User: How does this antibody Fv sit on its target, a cupin domain-containing protein from Halodesulfovibrio?

Target: MHKSSILKNAVFNPDRVHERLIHESENAKIKSLHIKAGQEIPVQERKELGETMIVVLSGEGQLLGKHGVLDTLVRGDVVVADLRVPHGLRAKRDMTILASYTPAQENQEEL

Starting design: VH: QVQLVQSGAEVKKPGSSVKVSCKASGYTFTDSFMHWVRQAPGQGLEWMGWILAKYDVSQYNEKFKGRVTITADKSTSTAYMELSSLRSEDTAVYYCARMVGITLYWGQGTTVTVSS VL: DIQMTQSPSSLSASVGDRVTITCKASQNIYKRLAWYQQKPGKAPKSLISSASTLQSGVPSRFSGSGSGTDFTLTISSLQPEDFATYFCQQGRMIPLTFGQGTKVEIK

This is the structural model for those sequences.
């Protein structure tokens, strides 16, 4: 059992997006991202099969897609996306997010 | 029940194109990846690419050097794979497959024969 | 790309035999491996997901094990309907890749 205080211990790097690993196992990878205003996680095509969940813990920014801005993001917003769908982030104000990456899960029953 | 029904067998000349259809039913078509995989006679399985219709996103195996195009028609729940500049080594059974998690659930296959 | 190497490429066996097929990935794929059965003229059928999870309707004589790079499909007591070709598939990243197959033939 692990506890982490993401907002209390937030650290921003003026030169690049600051990442902090919270947890990693074969079932999940969880990190916080600390994105100063104007910093960006570029849109990428990812080859990994799996899903991401992004929770905005503070600040605000934009969800980026292949063809531009997909949506605005504010505190409390949740984004769930397949890792293979191209996406990125841009901070409009200093923004802290929780990102969770889970592998594609087998299903014995139909959905 | 979930079904993937593919178009019928095709005989093609080298240099031409083929477009195979895959009609899906029994699930929400736009929420699952549709894959295309081929199998040459007596050989293994070769991944060609996929599409996720919800976001109009596709990716292809580099082996095909832009000869493959995968599209979807949301209104008919139908995926398409088009292979151009056909060669004799493109003779194969072509499968569509729905992905759930990492597991593929296959259509019946479409035999494409390329001969002069 | 992740290469999948399957062995043996073929085997002959009798009804009642224990059959073991192995699959090796060139990189860690955790447990993201599927096994398929294919009979002549038919599409592949899913047997095992996540290295060891038996798919609905698949007989319990089939089992899968392994994680990381080394995986095994076992048929504990071969039945007449099990004579087929078996493929593994990695599900970690695209391009999806398959083992070259193992043909199980009647002796």
């Amino acid at each position: 059992m692990h506890k982490s205080s993401i907002l209390k211990n937030a650290v921003f790097n003026p030169d690049r997006v600051h990442e902090r690993l919270i947890h990693e196992s074969e079932n999940a990878k969880i990190k916080s991202l600390h994105i100063k205003a104007g910093q960006e996680i570029p849109v990428q095509e990812r080859k990994e099969l799996g899903e991401t969940m992004i929770v905005v813990l503070s600040g605000e920014g934009q969800l980026l897609g292949k063809h531009g801005v997909l949506d605005t993001l504010v505190r409390g917003d949740v984004v769930v996306a397949d890792l293979r769908v191209p996406h990125g982030l841009r901070a409009k104000r200093d923004m802290t997010i929780l990102a969770s990456y889970t592998p594609a899960q087998e299903n014995q029953e139909e959905l | 029940q979930v079904q993937l029904v593919q178009s019928g067998a095709e005989v093609k000349k080298p240099g031409s194109s083929v477009k195979v259809s895959c009609k899906a039913s029994g699930y929400t078509f736009t929420d699952s990846f549709m894959h295309w995989v081929r199998q040459a006679p007596g050989q293994g399985l070769e991944w060609m690419g996929w599409i996720l219709a919800k976001y109009d996103v596709s990716q292809y195996n580099e082996k095909f050097k832009g000869r493959v195009t995968i599209t979807a028609d949301k209104s008919t729940s139908t995926a398409y794979m088009e292979l151009s500049s056909l060669r004799s080594e493109d003779t194969a059974v072509y499968y569509c497959a729905r992905m759930v998690g990492i597991t593929l659930y296959w259509g019946q296959g479409t035999t494409v024969t390329v001969s002069s | 790309d992740i290469q999948m190497t399957q062995s043996p490429s073929s085997l002959s066996a009798s009804v009642g035999d224990r059959v073991t097929i192995t699959c090796k990935a060139s990189q860690n794929i955790y447990k993201r491996l599927a096994w398929y059965q294919q009979k002549p003229g038919k599409a592949p059928k899913s047997l095992i997901s996540s290295a060891s999870t038996l798919q609905s309707g698949v007989p319990s004589r089939f089992s899968g094990s392994g994680s990381g790079t080394d995986f095994t499909l076992t048929i504990s007591s071969l039945q007449p309907e099990d004579f087929a070709t078996y493929f593994c598939q990695q599900g970690r990243m695209i391009p999806l890749t398959f083992g070259q197959g193992t043909k199980v033939e009647i002796k």

Advisor: The structures and binding effects here are a model's predictions, not measurements. Numbering is sequential along each chain; HC and LC mark the antibody's heavy and light chains, and unmarked residues are the target's.

The Fv sits mostly on loops. HC F33 and HC W50 lie against R84, while HC Y55 and HC V57 cover V85 and P86. HC M99 and LC L96 meet L49, and CDR-H3 hydrogen-bonds to E106. LC R32 and LC R92 form salt bridges with E48, and the CDR-L3 backbone pairs with that of K47 and L49. This design is the first template, the running best against which variants are compared.

User: In CDR-H3, HC V100 grazes E106 and N107, while HC I102 rests on A104 and bonds to E106 through its backbone. Is the HC V100T/I102V variant a stronger binder?

Advisor: No, it is predicted to bind about as well. HC T100 settles against N107, and HC V102 keeps the backbone bond while leaning on E106 instead of A104. These conservative edits seem to trade comparable contacts.

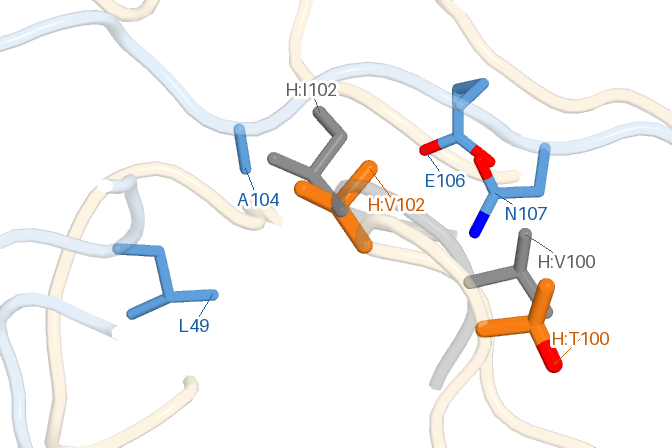
HC V100T/I102V near A104, E106 and N107, with old side chains gray, new ones orange and target residues blue. Throughout, dashed lines are the polar contacts of just the one model drawn; some don't hold up in repeat predictions, and the text doesn't count them.

User: HC F33 lies against D82 and R84, and LC M93 against K47. Could HC F33D with LC M93D give a tighter hold?

Advisor: No, the predicted hold stays similar. HC D33 forms a salt bridge with R84 but sits near D82, and LC D93 sits near E48. The LC R92 bridge to E48 and the LC L96 contact with L49 disappear. Repulsion between acids may offset the new attraction.

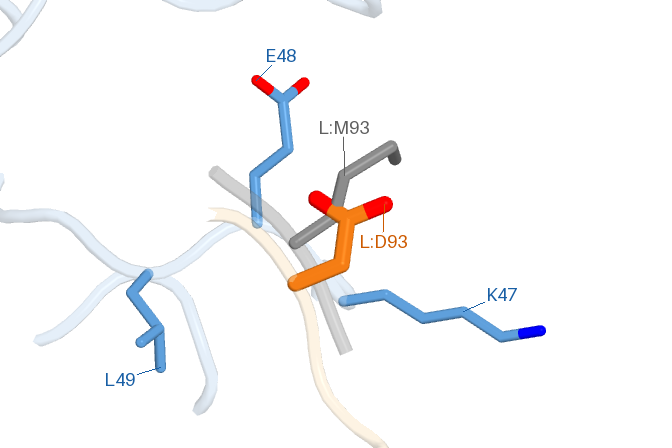
LC M93D with K47, E48 and L49.

User: HC Y55 covers V85, and HC R98 just reaches L111. Is binding impaired by HC Y55S/R98K?

Advisor: No, it is preserved in the model. HC S55 only skims V85, and HC K98 has no lasting contact, suggesting that neither original contact is essential in this template.

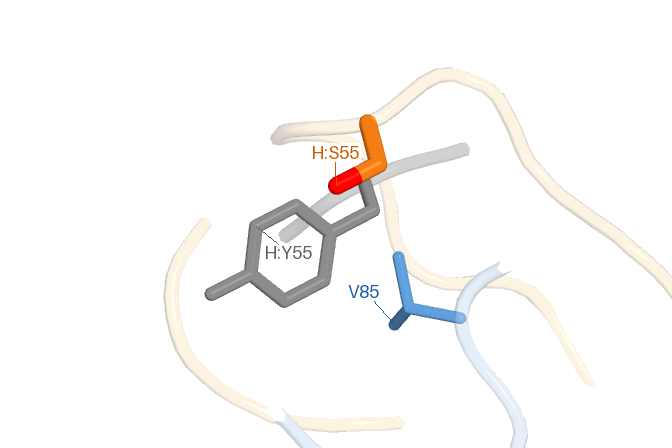
HC Y55S with V85.

User: LC L54 and LC S56, in CDR-L2, make no consistent target contact. Is LC L54S/S56G a stronger binder?

Advisor: No, computed binding is about the same. The new residues also stay clear of the target, which probably explains it.

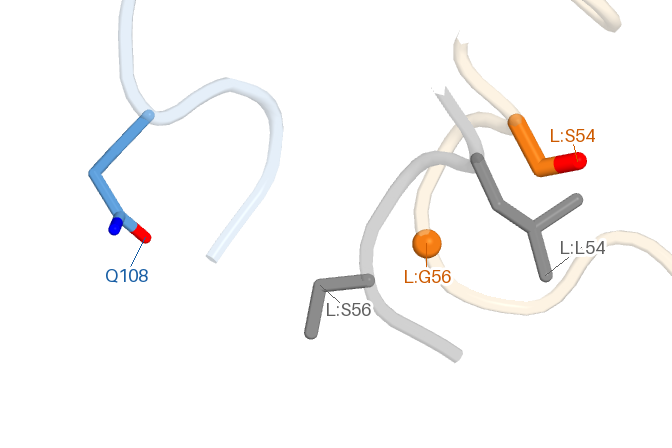
LC L54S/S56G with Q108.

User: Next door, LC T53 rests on Q108. Could LC T53V/L54V tighten the hold?

Advisor: No, a similar hold is expected. Neither valine keeps in touch with the target, so the Q108 contact looks dispensable.

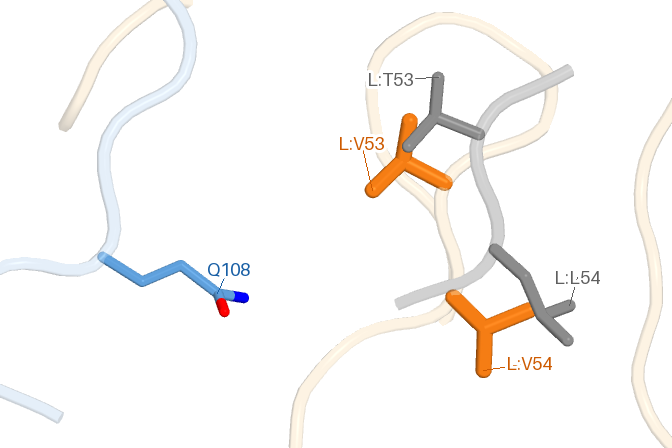
LC T53V/L54V with Q108.

User: LC G91, in CDR-L3, brushes L49. Does LC G91Q impair binding?

Advisor: No, predicted binding is preserved. The glutamine still only brushes L49, but the pose shifts. LC R92 gains a salt bridge with E106, while HC M99 leaves L49, HC T103 loses its bond to E106 and LC Y30 leaves E26. Gains and losses apparently balance.

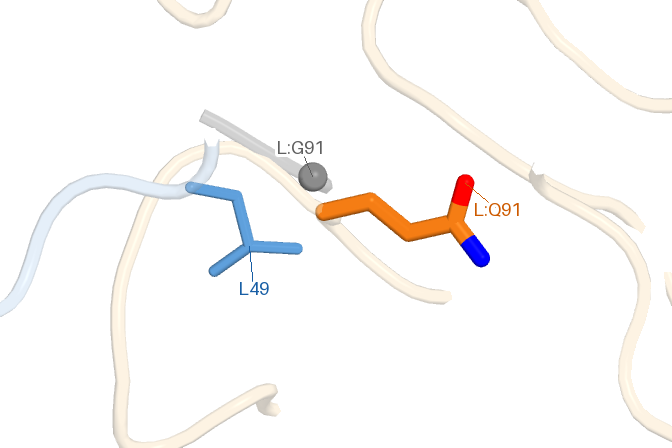
LC G91Q with L49.

User: HC Y55 covers V85; LC R92 lies along E48, forms a salt bridge with it and bonds to the L49 backbone. Is HC Y55H with LC R92G a stronger binder?

Advisor: No, it is modelled to bind about as well. The histidine still covers V85. The glycine gives up E48 but keeps the backbone bond, which needs no side chain, so the arginine's bridge may add little.

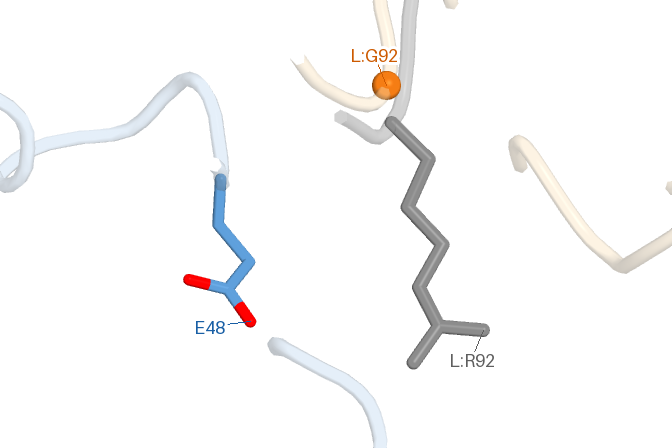
LC R92G with E48.

User: Framework residue LC S49 sits against E106, which LC S50 grazes. Could LC S49H/S50Y give a tighter hold?

Advisor: No, the computed hold stays similar. Both rings press on E106 and the histidine hydrogen-bonds to it, but HC T103 loses its own bond there. E106 seems simply to change partners.

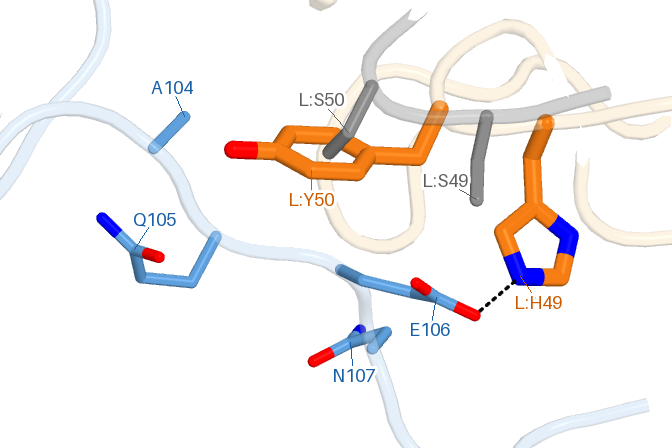
LC S49H/S50Y with A104, Q105, E106 and N107.

User: HC M99, in CDR-H3, lies against L49. Is binding impaired by HC M99E?

Advisor: Not at all; predicted binding is greatly enhanced, and this variant becomes the template. The glutamate trades the L49 contact for a salt bridge with R84, despite having D82 nearby. R84 already lies against two aromatic rings, and pairing charges in such sheltered surroundings may be worth much more than the lost hydrophobic contact.

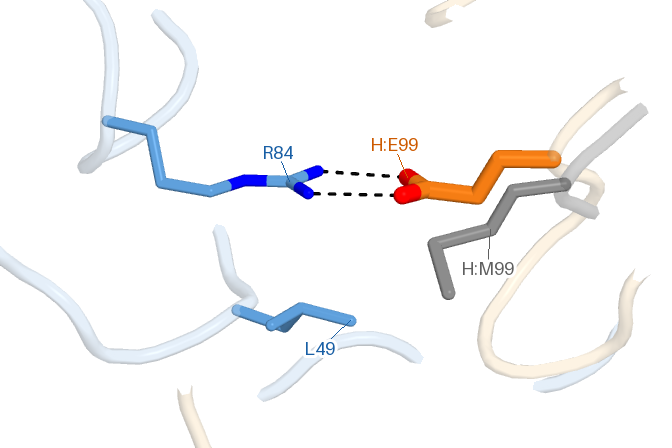
HC M99E with L49 and R84.

User: HC I102 rests on A104, and LC I94 lies against K47, bonding backbone to backbone. Is HC I102L with LC I94E a stronger binder?

Advisor: Yes, it is predicted to be stronger, and both edits enter the template. LC E94 keeps the K47 contacts, lies along R84 and gives it a second salt bridge. HC L102 only grazes L49.

The pose shifts too: HC D56 gains a backbone bond to H67, HC V57 reaches K66 and LC M93 meets E48. Contacts from HC V100 to N107, LC R32 to E48 and LC S49 to E106 go. The new bridge is a plausible cause, though the two edits cannot be separated.

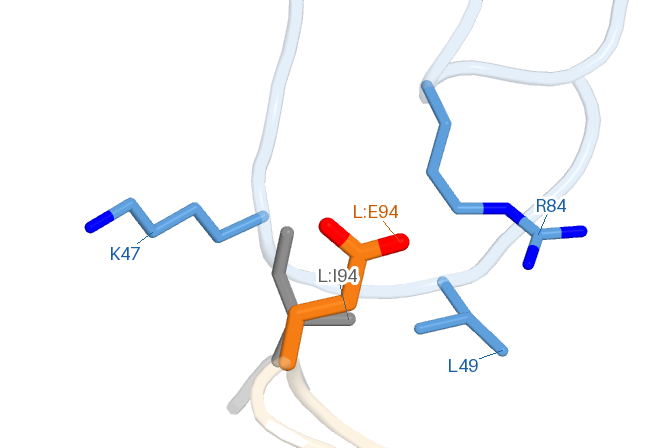
LC I94E with K47, L49 and R84.

User: LC G91 still just brushes L49. Could LC G91Q tighten the hold on this template?

Advisor: No, the predicted hold stays similar. The glutamine makes the same faint contact and seems to add nothing alone.

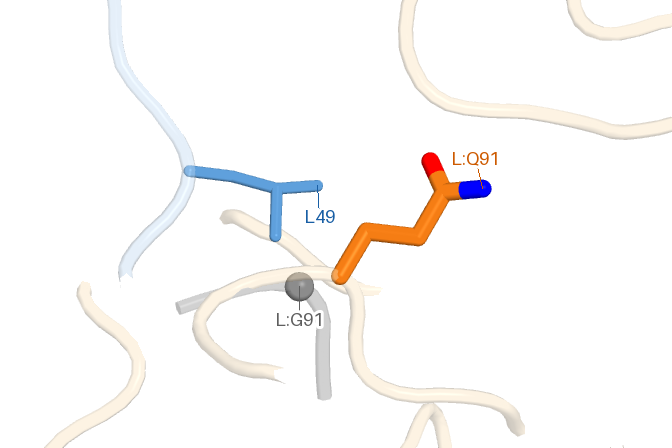
LC G91Q with L49.

User: LC M93 now lies against K47 and E48. Is binding impaired by LC M93W?

Advisor: No, it is expected to be preserved. Tryptophan keeps both contacts and reaches E106 as well. There is apparently room for a ring, but these charged neighbours offer it little reward.

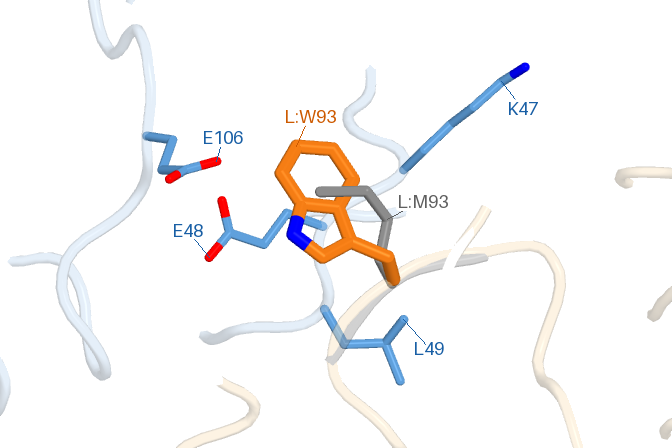
LC M93W with K47, E48, L49 and E106.

User: LC G91 brushes L49, while LC R92 has its E48 salt bridge and L49 backbone bond. Is LC G91Q/R92K a stronger binder?

Advisor: Yes, stronger in the model, so the pair is carried into the template. LC Q91 still only brushes L49. LC K92 keeps the backbone bond but bridges to E106, while LC R32 regains E48 and HC L102 settles onto L49. Giving each glutamate its own positive partner may help. Since LC G91Q alone changes little, the lysine probably matters, though it may need the glutamine beside it.

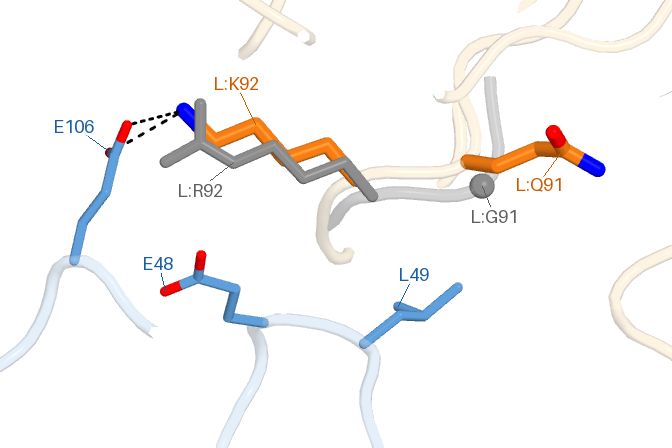
LC G91Q/R92K with E48, L49 and E106.

User: HC V57, in CDR-H2, rests on P86. Could HC V57W give a tighter hold?

Advisor: No, the prediction is a looser hold. Tryptophan touches E45 and K66 as well as P86, and LC Y30 gains contact with E106, but HC D56 loses its backbone bond to H67. The bulky ring may disturb how this loop sits.

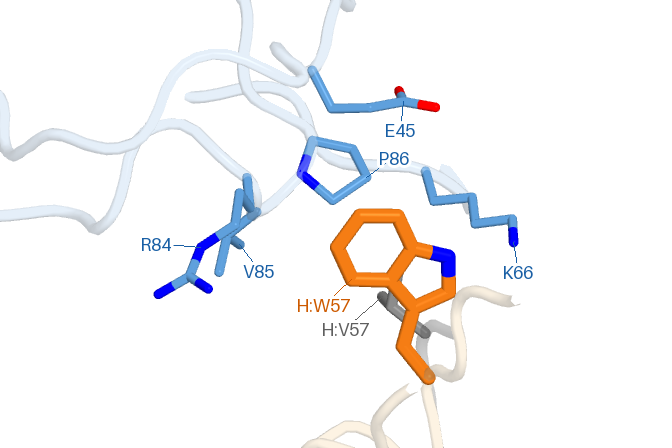
HC V57W with E45, K66, R84, V85 and P86.

User: HC D56 makes that bond to H67, and LC Q91 brushes L49. Is binding impaired by HC D56L with LC Q91M?

Advisor: Yes, predicted binding is impaired. HC L56 loses the bond and only skims H67. LC M91 lies against L49, but HC L102 no longer does. LC R32 gains a bond to the L49 backbone and LC K92 touches E48, evidently without compensating. Losing the H67 bond again accompanies a decline, though either edit could be responsible.

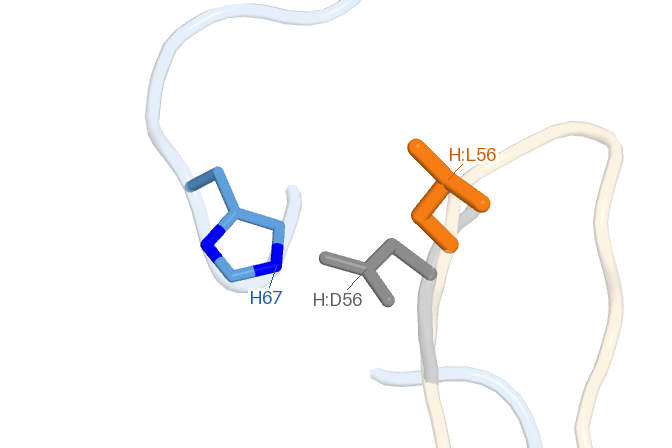
HC D56L with H67.

User: HC V57 rests on P86; LC E94 lies along R84, bridges to it and bonds to the K47 backbone. Is HC V57I with LC E94D a stronger binder?

Advisor: No, it is computed to be far weaker. HC I57 touches V85 as well as P86. LC D94 keeps the backbone bond but loses R84, while HC L102 leaves L49 and LC Y30 leaves E26. Aspartate, one carbon shorter than glutamate, probably cannot reach the arginine, although the isoleucine may share the blame.

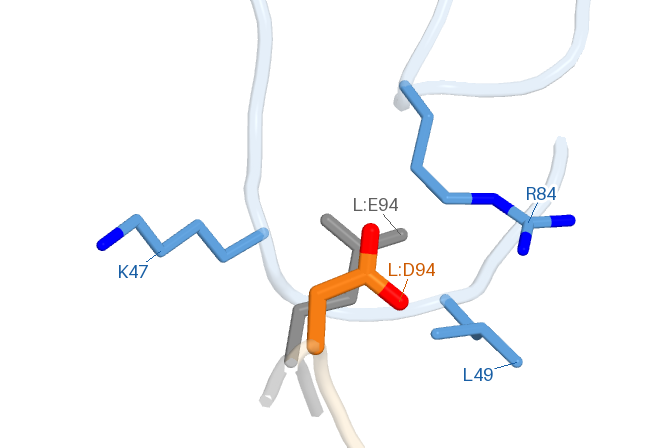
LC E94D with K47, L49 and R84.

User: HC F33 lies against D82 and R84, and HC L52 grazes V85. Could HC F33I/L52I tighten the hold?

Advisor: No, a looser hold is predicted. HC I33 keeps D82 but loses R84, and HC I52 has no lasting contact. A branched side chain may be a poor substitute for a flat ring against arginine, though neither edit is tested alone.

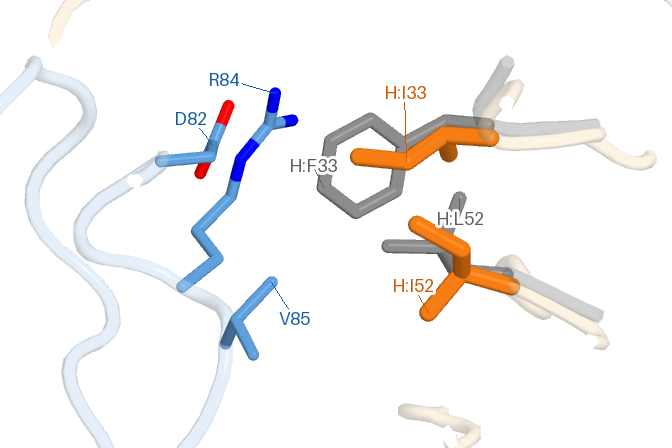
HC F33I/L52I with D82, R84 and V85.

User: HC Y55 covers V85, and LC E94 holds R84 and the K47 backbone. Is binding impaired by HC Y55S with LC E94S?

Advisor: Yes, it is impaired in the model. HC S55 only skims H67 and V85. LC S94 lies against K47 and keeps the backbone bond, but loses R84. HC Q59 gains a bond to the R46 backbone, while HC L102 leaves L49 and LC R32 loses its E48 bridge. HC Y55S is tolerated in an earlier pairing, so the missing R84 bridge is the likelier cause.

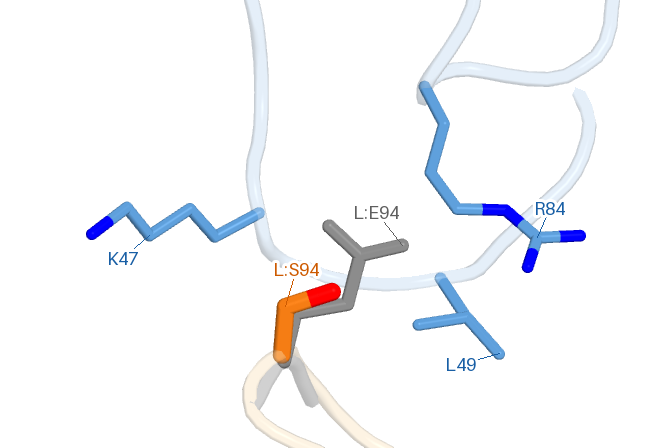
LC E94S with K47, L49 and R84.

User: Which design comes out best overall?

Advisor: The one carrying HC M99E/I102L and LC G91Q/R92K/I94E. It is predicted to bind far better than the start, with a confidently modelled interface.

Final design: VH: QVQLVQSGAEVKKPGSSVKVSCKASGYTFTDSFMHWVRQAPGQGLEWMGWILAKYDVSQYNEKFKGRVTITADKSTSTAYMELSSLRSEDTAVYYCAREVGLTLYWGQGTTVTVSS VL: DIQMTQSPSSLSASVGDRVTITCKASQNIYKRLAWYQQKPGKAPKSLISSASTLQSGVPSRFSGSGSGTDFTLTISSLQPEDFATYFCQQQKMEPLTFGQGTKVEIK

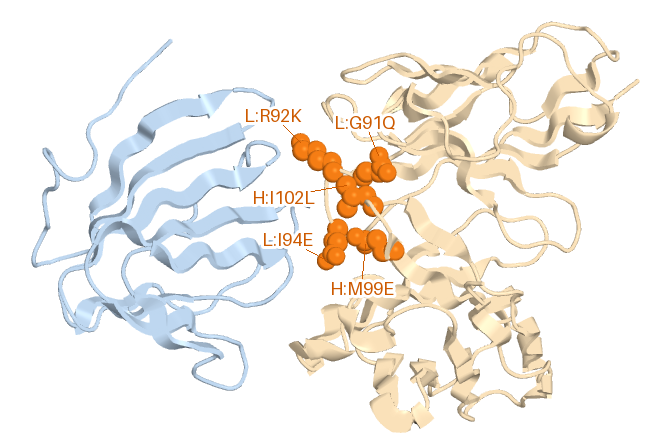
The final complex, with the target pale blue, the binder pale orange and side chains that differ from the start as orange spheres.

User: What does this target want from a binder?

Advisor: Above all, the predictions favor surrounding R84, with glutamates at HC 99 and LC 94 for salt bridges and the rings of HC F33 and HC W50 against it. Placement seems to matter as much as charge, since the variant with an acid at HC 33 also reaches R84 yet brings no gain.

They also favor positive partners for E48 and E106, supplied by LC R32 and LC K92, the latter alongside LC Q91. The CDR-L3 backbone stays paired with K47 and L49, and leucines at HC 102 and LC 96 cover L49. In CDR-H2, the preference is for a compact valine at HC 57 against P86 and for keeping the backbone bond from HC D56 to H67.

The predictions argue against shortening or neutralizing LC E94, putting tryptophan at HC 57, or replacing HC F33 and HC L52 together with isoleucines. The CDR-L2 edits and extra bulk at LC 93 make little difference, so merely touching more of this target is not expected to improve binding.